Engineer: The target is a bacterial CdiI immunity protein domain-containing protein, possibly just one domain of it: MKTLADMTFEYIWLMMFGDEDQIAPDYAVQLQESLSLYFNEMTSAEKSALSQAAERARDFLLADPDENGFTPQALVSNEQREMLDAFISGEAFESFL

The starting binder is a nanobody, numbered sequentially along its chain: ELQLVESGGGLVQAGGSLTVSCAASGRTISTFFLGWSRQAPGKERELVAGIMNNGITDYADSVKGRFTISRDNAKNTLYLQMNSLKPEDTAMYYCAALDLRYITSGKPSDNLYWGQGTQVTVSG

Predicted complex (target, then binder):
């Protein structure tokens, strides 16, 4: 389940925050709106796996620069941080977007 | 395997300019978060400048307005243009790359690559 959850989160992330040259914004919005149908059908175990994938992505993106001296932390937008938090808390599954 | 090789370091007078380069090989850098870190003698390595795969940049406060990071994906190369150099900019400058394709790995160290460094020395 971890690998499927990781892949699912990675594709949601690309759809939300990917390059506009690769995914047209109007199409991305339509895809995002359809996610609630899938979230409503997900089990508690599936939701938990997706939340854990989001937690790993947060840990990756927000890694402390003191340990490695190199991190994208300062370039992670407030919108990206809010989405990560929503998936980690499970709020995304109740009220996506 | 991604490999990073810095070049262009050297000795420069205070107030001068220098460009350092980082040539990447083995993989293309288009999906990477790239940046420059520096380490002065007796100090911890510090992030100087970063550039996301979408081109958005950020800088340490100590170099804002003086340094410019850029990337050329066609040449697989990262640059740091350093202007108005000060003696406190003296450091070993390291190129770094973080693979952003697998952010759910949770371990940036597995996706992080470093060059060997290039020395920049600013004399007053």
């Amino acid at each position: 389940m971890k690998t499927l959850a990781d892949m699912t989160f990675e594709y949601i992330w690309l759809m939300m925050f990917g390059d506009e040259d690769q995914i047209a914004p109007d199409y991305a919005v339509q895809l995002q709106e359809s996610l609630s149908l899938y979230f409503n059908e997900m089990t508690s175990a599936e939701k938990s796996a997706l939340s854990q994938a989001a937690e790993r992505a947060r840990d990756f993106l927000l890694a402390d620069p003191d340990e490695n001296g190199f991190t994208p932390q300062a370039l992670v937008s407030n919108e990206q941080r809010e989405m990560l938090d929503a998936f980690i808390s499970g709020e995304a599954f109740e009220s996506f977007l | 395997e991604l490999q990073l090789v810095e070049s262009g370091g050297g000795l420069v007078q205070a107030g001068g300019s220098l460009t350092v380069s980082c040539a990447a090989s083995g993989r293309t850098i288009s999906t990477f978060f790239l940046g420059w870190s520096r380490q002065a003698p007796g100090k911890e390595r510090e992030l100087v400048a970063g550039i996301m795969n979408n081109g958005i940049t950020d800088y340490a406060d100590s170099v804002k307005g003086r340094f410019t990071i850029s990337r050329d994906n066609a040449k697989n190369t990262l640059y740091l243009q350093m202007n108005s150099l000060k003696p406190e900019d003296t450091a070993m400058y390291y190129c770094a790359a973080l693979d952003l394709r697998y952010i759910t790995s949770g371990k940036p160290s597995d996706n992080l690559y470093w060059g060997q460094g290039t020395q920049v020395t600013v004399s007053g």

How does it sit?

Analyst: Every structure and effect here comes from computational prediction, with no assay behind it. In the binder's CDR3 loop, Ile103 rests against the target's helical residues Trp13, Ala57, Phe60 and Leu61, while Thr104 hydrogen-bonds to target Glu10. Binder Leu98 bridges target Phe60 and a loop carrying Phe70 and Pro72. The binder's Phe33, Leu47, Ala96, Leu112 and Trp114 also gather around that Phe70.

Engineer: What do D99I and I103R do in CDR3?

Analyst: They are predicted to destabilize the complex severely, leaving no reliable pose. Binder Asp99 only grazes target Phe60, whereas Ile103 occupies a hydrophobic patch. A charged arginine probably suits that patch poorly, though the two swaps cannot be judged separately.

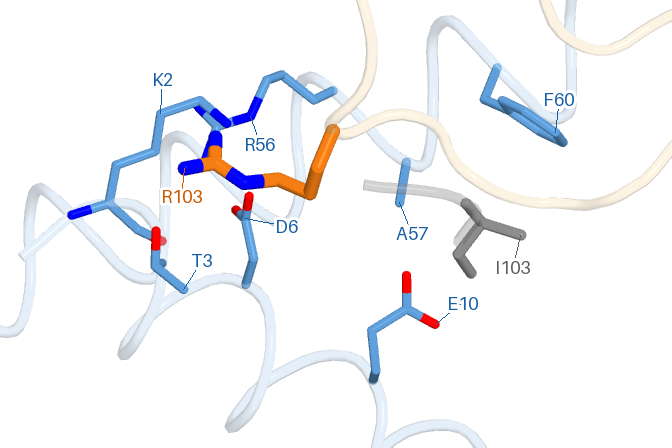
I103R laid onto the earlier pose, with the old side chain gray, the new one orange, and target residues including Glu10, Ala57 and Phe60 blue. Here and below, any dashes link polar atoms that lie close in one sampled model; some don't hold up in repeat predictions, and the text doesn't count them.

Engineer: And I56V in CDR2 with P108F in CDR3?

Analyst: This variant is predicted to stabilize the complex and becomes the template, the design that further swaps build on. Binder Pro108 touches only target Phe60, while phenylalanine also reaches Ala63, Asn68 and Pro72. Val56 settles against target Leu75. Binder Thr104 trades a hydrogen bond to target Arg56 for bonds to Asp6. Broader nonpolar contact may explain the gain, and either swap could contribute.

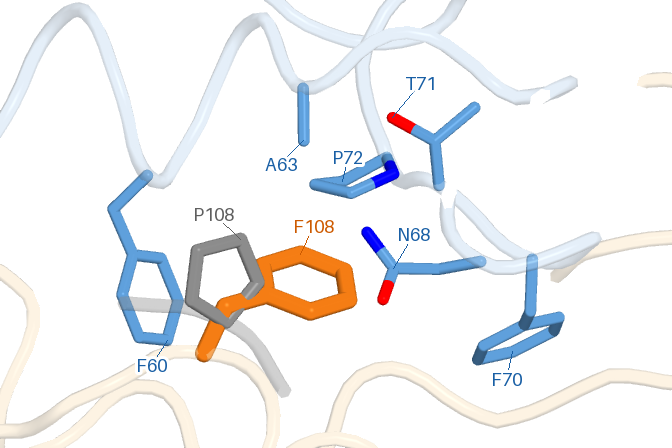
P108F beside target Phe60, Ala63, Asn68 and Pro72.

Engineer: What about D58I in CDR2?

Analyst: The prediction is a less stable complex. Isoleucine keeps the aspartate's contact with target Leu75 and adds Ala74, but binder Thr104 loses a hydrogen bond to target Asp6. That distant loss may outweigh the extra packing.

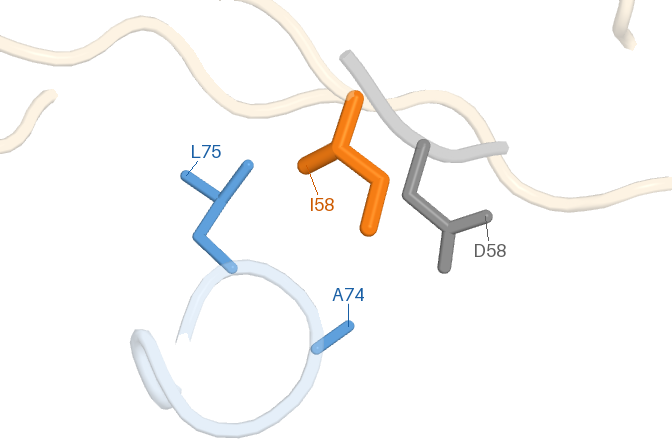
D58I with target Ala74 and Leu75.

Engineer: How do I103V and T104V fare in CDR3?

Analyst: Together they are predicted to destabilize the complex. The shorter Val103 no longer reaches target Ala57. Val104 resembles threonine in shape but lacks its hydroxyl, so it keeps the backbone hydrogen bond to target Glu10 while losing the side-chain bonds to Asp6 and Glu10. Either loss could matter.

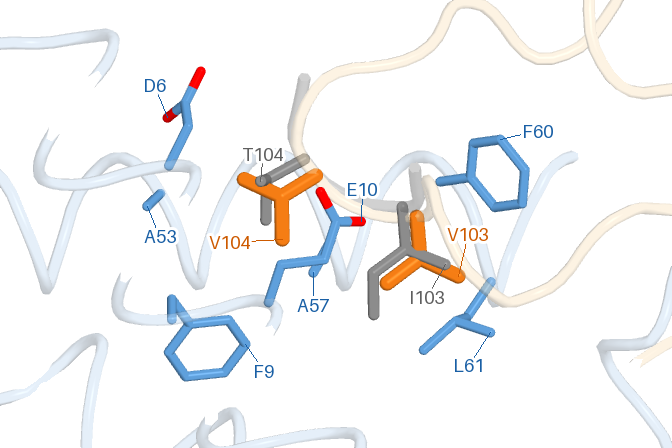
I103V and T104V among target Asp6, Glu10, Ala57 and Phe60.

Engineer: What happens with F33L and G35S in CDR1?

Analyst: The pair is predicted to stabilize the complex, and both join the template. Leu33 retains the phenylalanine's contacts with target Phe70, Pro72 and Leu75, giving up Thr71. Ser35, like the glycine, hardly meets Phe70. Binder Asp58 now reaches target Ala74, and binder Phe108 reaches Phe70, so the surfaces may settle together better.

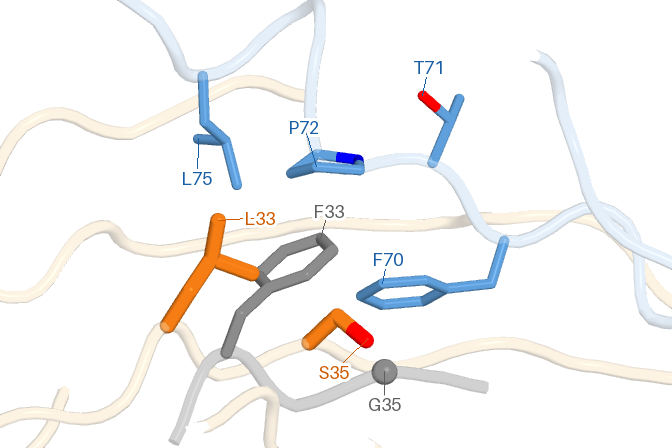
F33L and G35S near target Phe70, Thr71, Pro72 and Leu75.

Engineer: And F108L in CDR3?

Analyst: A more stable complex is predicted, so Leu108 enters the template. It touches target Phe60, Phe70 and Pro72, just as phenylalanine does in the preceding template, while binder Ala96 eases away from Phe70. Leucine may fit more comfortably, but the contacts do not explain the gain.

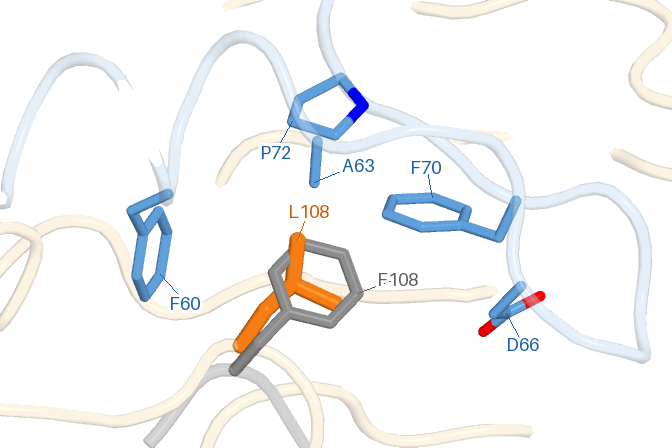
F108L against target Phe60, Phe70 and Pro72.

Engineer: What does R101G do in that loop?

Analyst: Predicted stability is essentially unchanged, and the template keeps arginine. That side chain only skims target Glu10 and Leu14, so it probably has little to lose. Elsewhere, hydrogen bonds to target Asp6 and Asp19 disappear, while a bond to Arg56 and packing on Phe60 appear, perhaps in compensation.

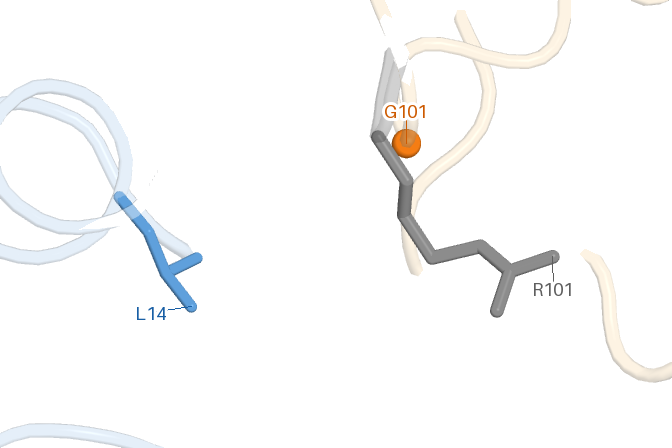
R101G near target Leu14.

Engineer: How about L98F with G106L, both in CDR3?

Analyst: They are predicted to destabilize the complex greatly, and no dependable pose emerges. Binder Leu98 sits among target Phe60, Phe70 and Pro72, where a ring may be too bulky. Gly106 scarcely touches the target, but replacing it could restrict how the loop bends.

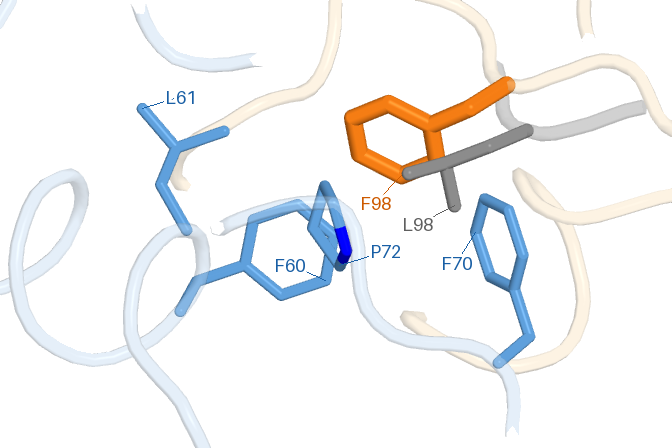
L98F with target Phe60, Leu61, Phe70 and Pro72.

Engineer: And L98F with I51W in CDR2?

Analyst: Again the predicted destabilization is large, with no trustworthy pose. Binder Ile51 only brushes target Leu75, although tryptophan could disturb the nanobody's own packing. Suspicion falls on the shared L98F, but neither variant isolates it.

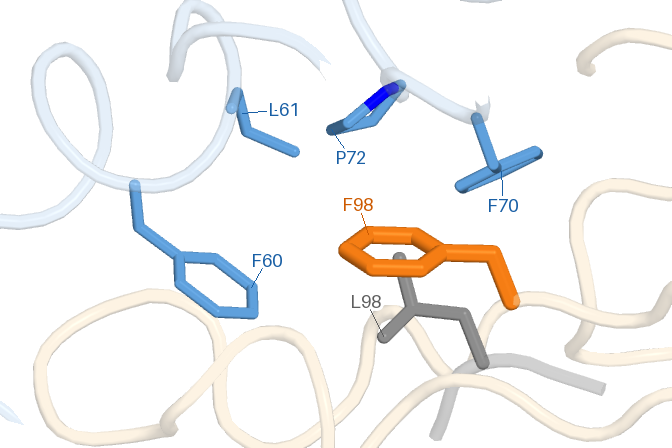
L98F amid target Phe60, Phe70 and Pro72.

Engineer: What comes of N111T and L112F in CDR3?

Analyst: This variant is predicted to destabilize the complex sharply and cannot be placed with confidence. In the template, Asn111 lies at the edge of target Phe60 and Leu112 leans on target Phe70. A larger ring might crowd Phe70, though the threonine could also be responsible.

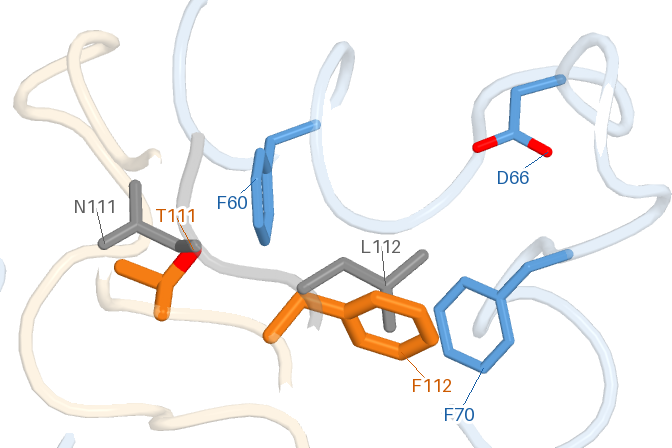
N111T and L112F near target Phe60, Asp66 and Phe70.

Engineer: What about Y102L and I103F, also in CDR3?

Analyst: A much less stable complex is predicted. Leu102 gains a backbone hydrogen bond to target Glu10, which the tyrosine hardly touches, and Phe103 adds packing on target Phe9 and Glu10. However, binder Thr104 loses target Ala53, and binder Ser105 and Asn73 lose hydrogen bonds to target Glu10 and Asp19, respectively. The new contacts may come at the price of displacing their neighbours.

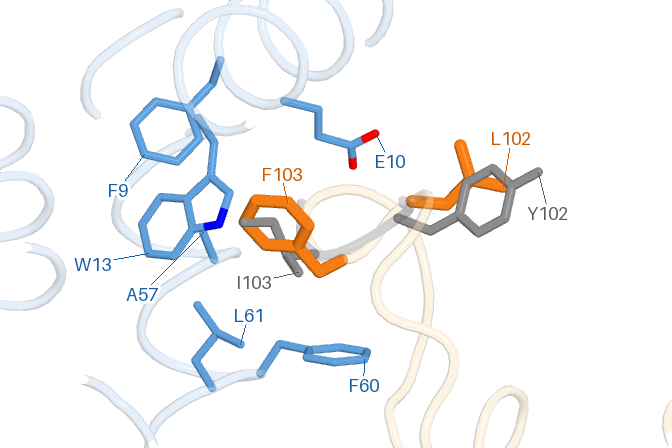
Y102L and I103F beside target Phe9, Glu10, Trp13 and Phe60.

Engineer: And L98I alone?

Analyst: That swap is predicted to destabilize the complex strongly. Isoleucine still meets target Phe60, Phe70 and Pro72, but binder Leu33 and Leu108 both lose Phe70. It matches leucine in size and branches closer to the backbone, which suggests that the shape at this position organizes the surrounding cluster.

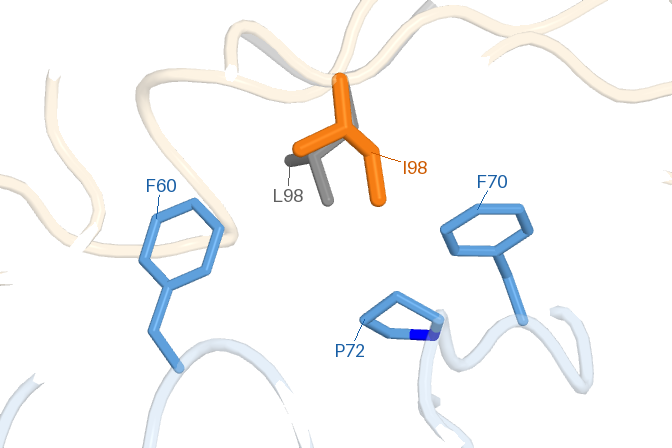
L98I among target Phe60, Phe70 and Pro72.

Engineer: How does N53K in CDR2 fare with I103A?

Analyst: Predicted stability falls steeply, and the pose is uncertain. Binder Asn53 only skirts target Leu14 and Phe17 through Asp19. Alanine at 103 removes most of the side chain that covers the target's Trp13 patch, a plausible cause, although the lysine may contribute.

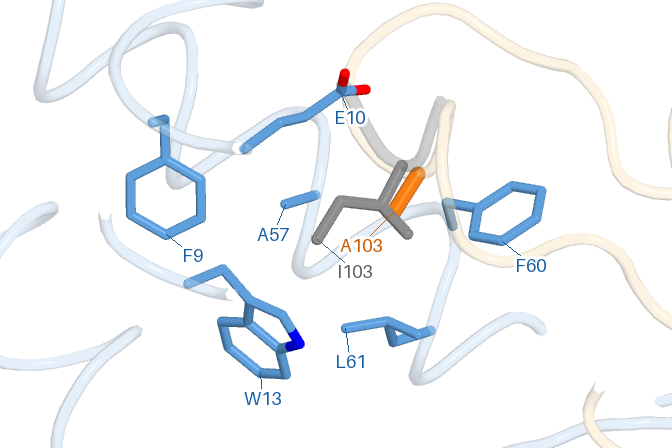
I103A facing target Trp13, Ala57, Phe60 and Leu61.

Engineer: What about S35Y in CDR1 with L98F?

Analyst: These are predicted to destabilize the complex heavily, with no credible pose. Binder Ser35 lies just off target Phe70 and Leu98 presses against it, so two added rings may overfill that space.

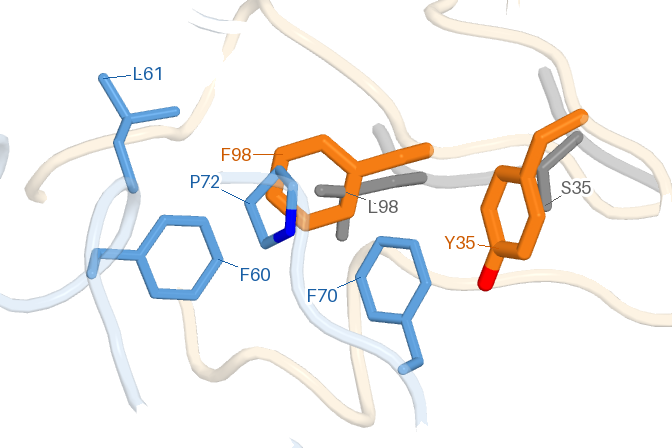
S35Y and L98F around target Phe60, Phe70 and Pro72.

Engineer: And T104W with L108I in CDR3?

Analyst: Major destabilization is predicted, and the binder has no reliable placement. Tryptophan puts a large ring where threonine's small hydroxyl group bonds to target Asp6 and Glu10. Ile108 changes the branching beside target Phe60, Phe70 and Pro72. The tryptophan looks more disruptive, but that is an inference.

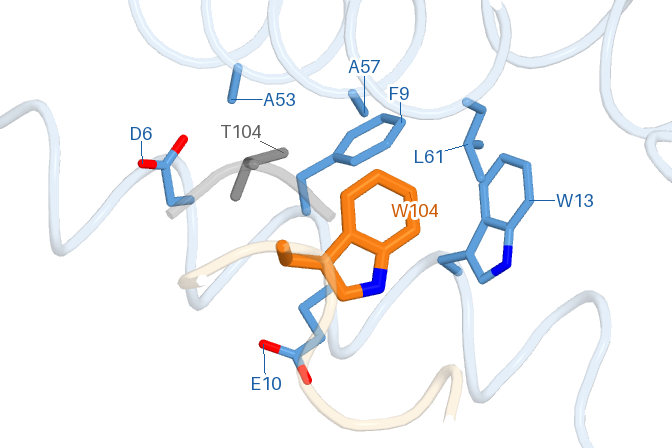
T104W near target Asp6, Phe9, Glu10 and Ala53.

Engineer: What does N111D do in CDR3?

Analyst: It is predicted to destabilize the complex. Both asparagine and aspartate merely graze target Phe60, so the contacts offer no explanation. An added negative charge may be unwelcome near this acidic target.

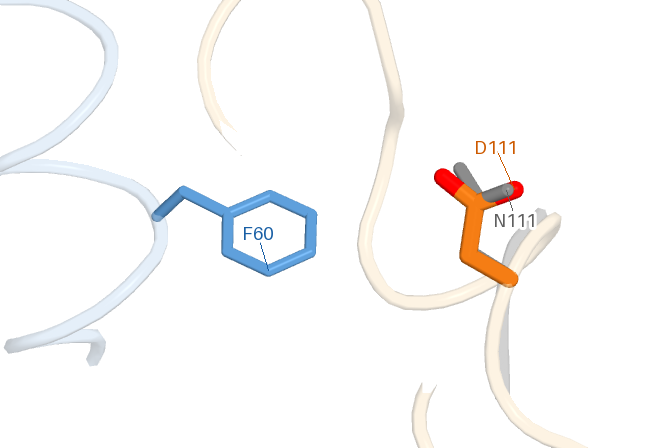
N111D beside target Phe60.

Engineer: How about A96L with I103A, both in CDR3?

Analyst: The complex is predicted to be far less stable, without a convincing pose. Leucine adds bulk where binder Ala96 only just meets target Phe70, while Ala103 probably leaves the target's hydrophobic patch underfilled. Their shares of the damage are unknown.

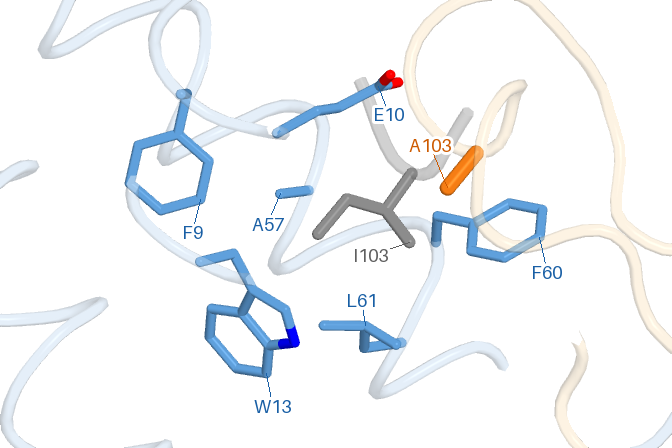
I103A with target Trp13, Ala57, Phe60 and Leu61.

Engineer: And L33M in CDR1?

Analyst: The predicted effect is about neutral, so the template retains leucine. Methionine touches the same target Phe70, Pro72 and Leu75, suggesting that a flexible nonpolar chain of similar size serves equally well.

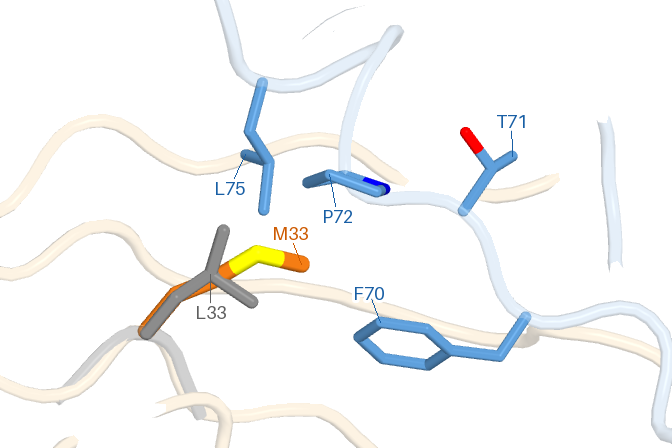
L33M against target Phe70, Pro72 and Leu75.

Engineer: Which design comes out best overall?

Analyst: The template carrying F33L, G35S, I56V and P108L, the last by way of phenylalanine: ELQLVESGGGLVQAGGSLTVSCAASGRTISTFLLSWSRQAPGKERELVAGIMNNGVTDYADSVKGRFTISRDNAKNTLYLQMNSLKPEDTAMYYCAALDLRYITSGKLSDNLYWGQGTQVTVSG

It is predicted to form a much more stable complex than the starting design, with moderate confidence in the modelled interface.

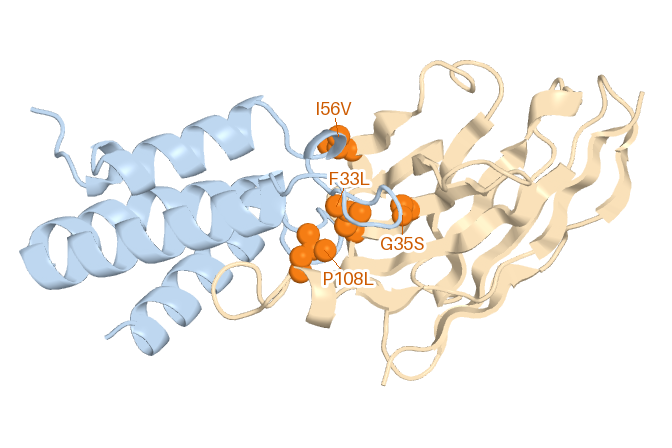
The whole final complex, with the target pale blue, the binder pale orange, and side chains that differ from the start as orange spheres.

Engineer: What does this target want from a binder?

Analyst: The predictions favor two anchoring regions. On the target's helices, they favor isoleucine at binder position 103 against Trp13, Ala57, Phe60 and Leu61, next to a small hydrogen-bonding threonine at 104 for target Asp6 and Glu10. The evidence for both comes from paired swaps.

Around target Phe60, Phe70 and Pro72, they favor medium-sized aliphatic side chains: leucine specifically at binder position 98, leucine at 108, and leucine or methionine at 33, supported by Leu47, Leu112 and Trp114.

They disfavor variants that charge, shrink or enlarge binder position 103, remove the hydroxyl at 104, change the branching at 98, put aspartate at 111, or bring rings into 35, 98 or 112. An added contact is no guarantee of predicted stability, especially when existing hydrogen bonds are lost along the way.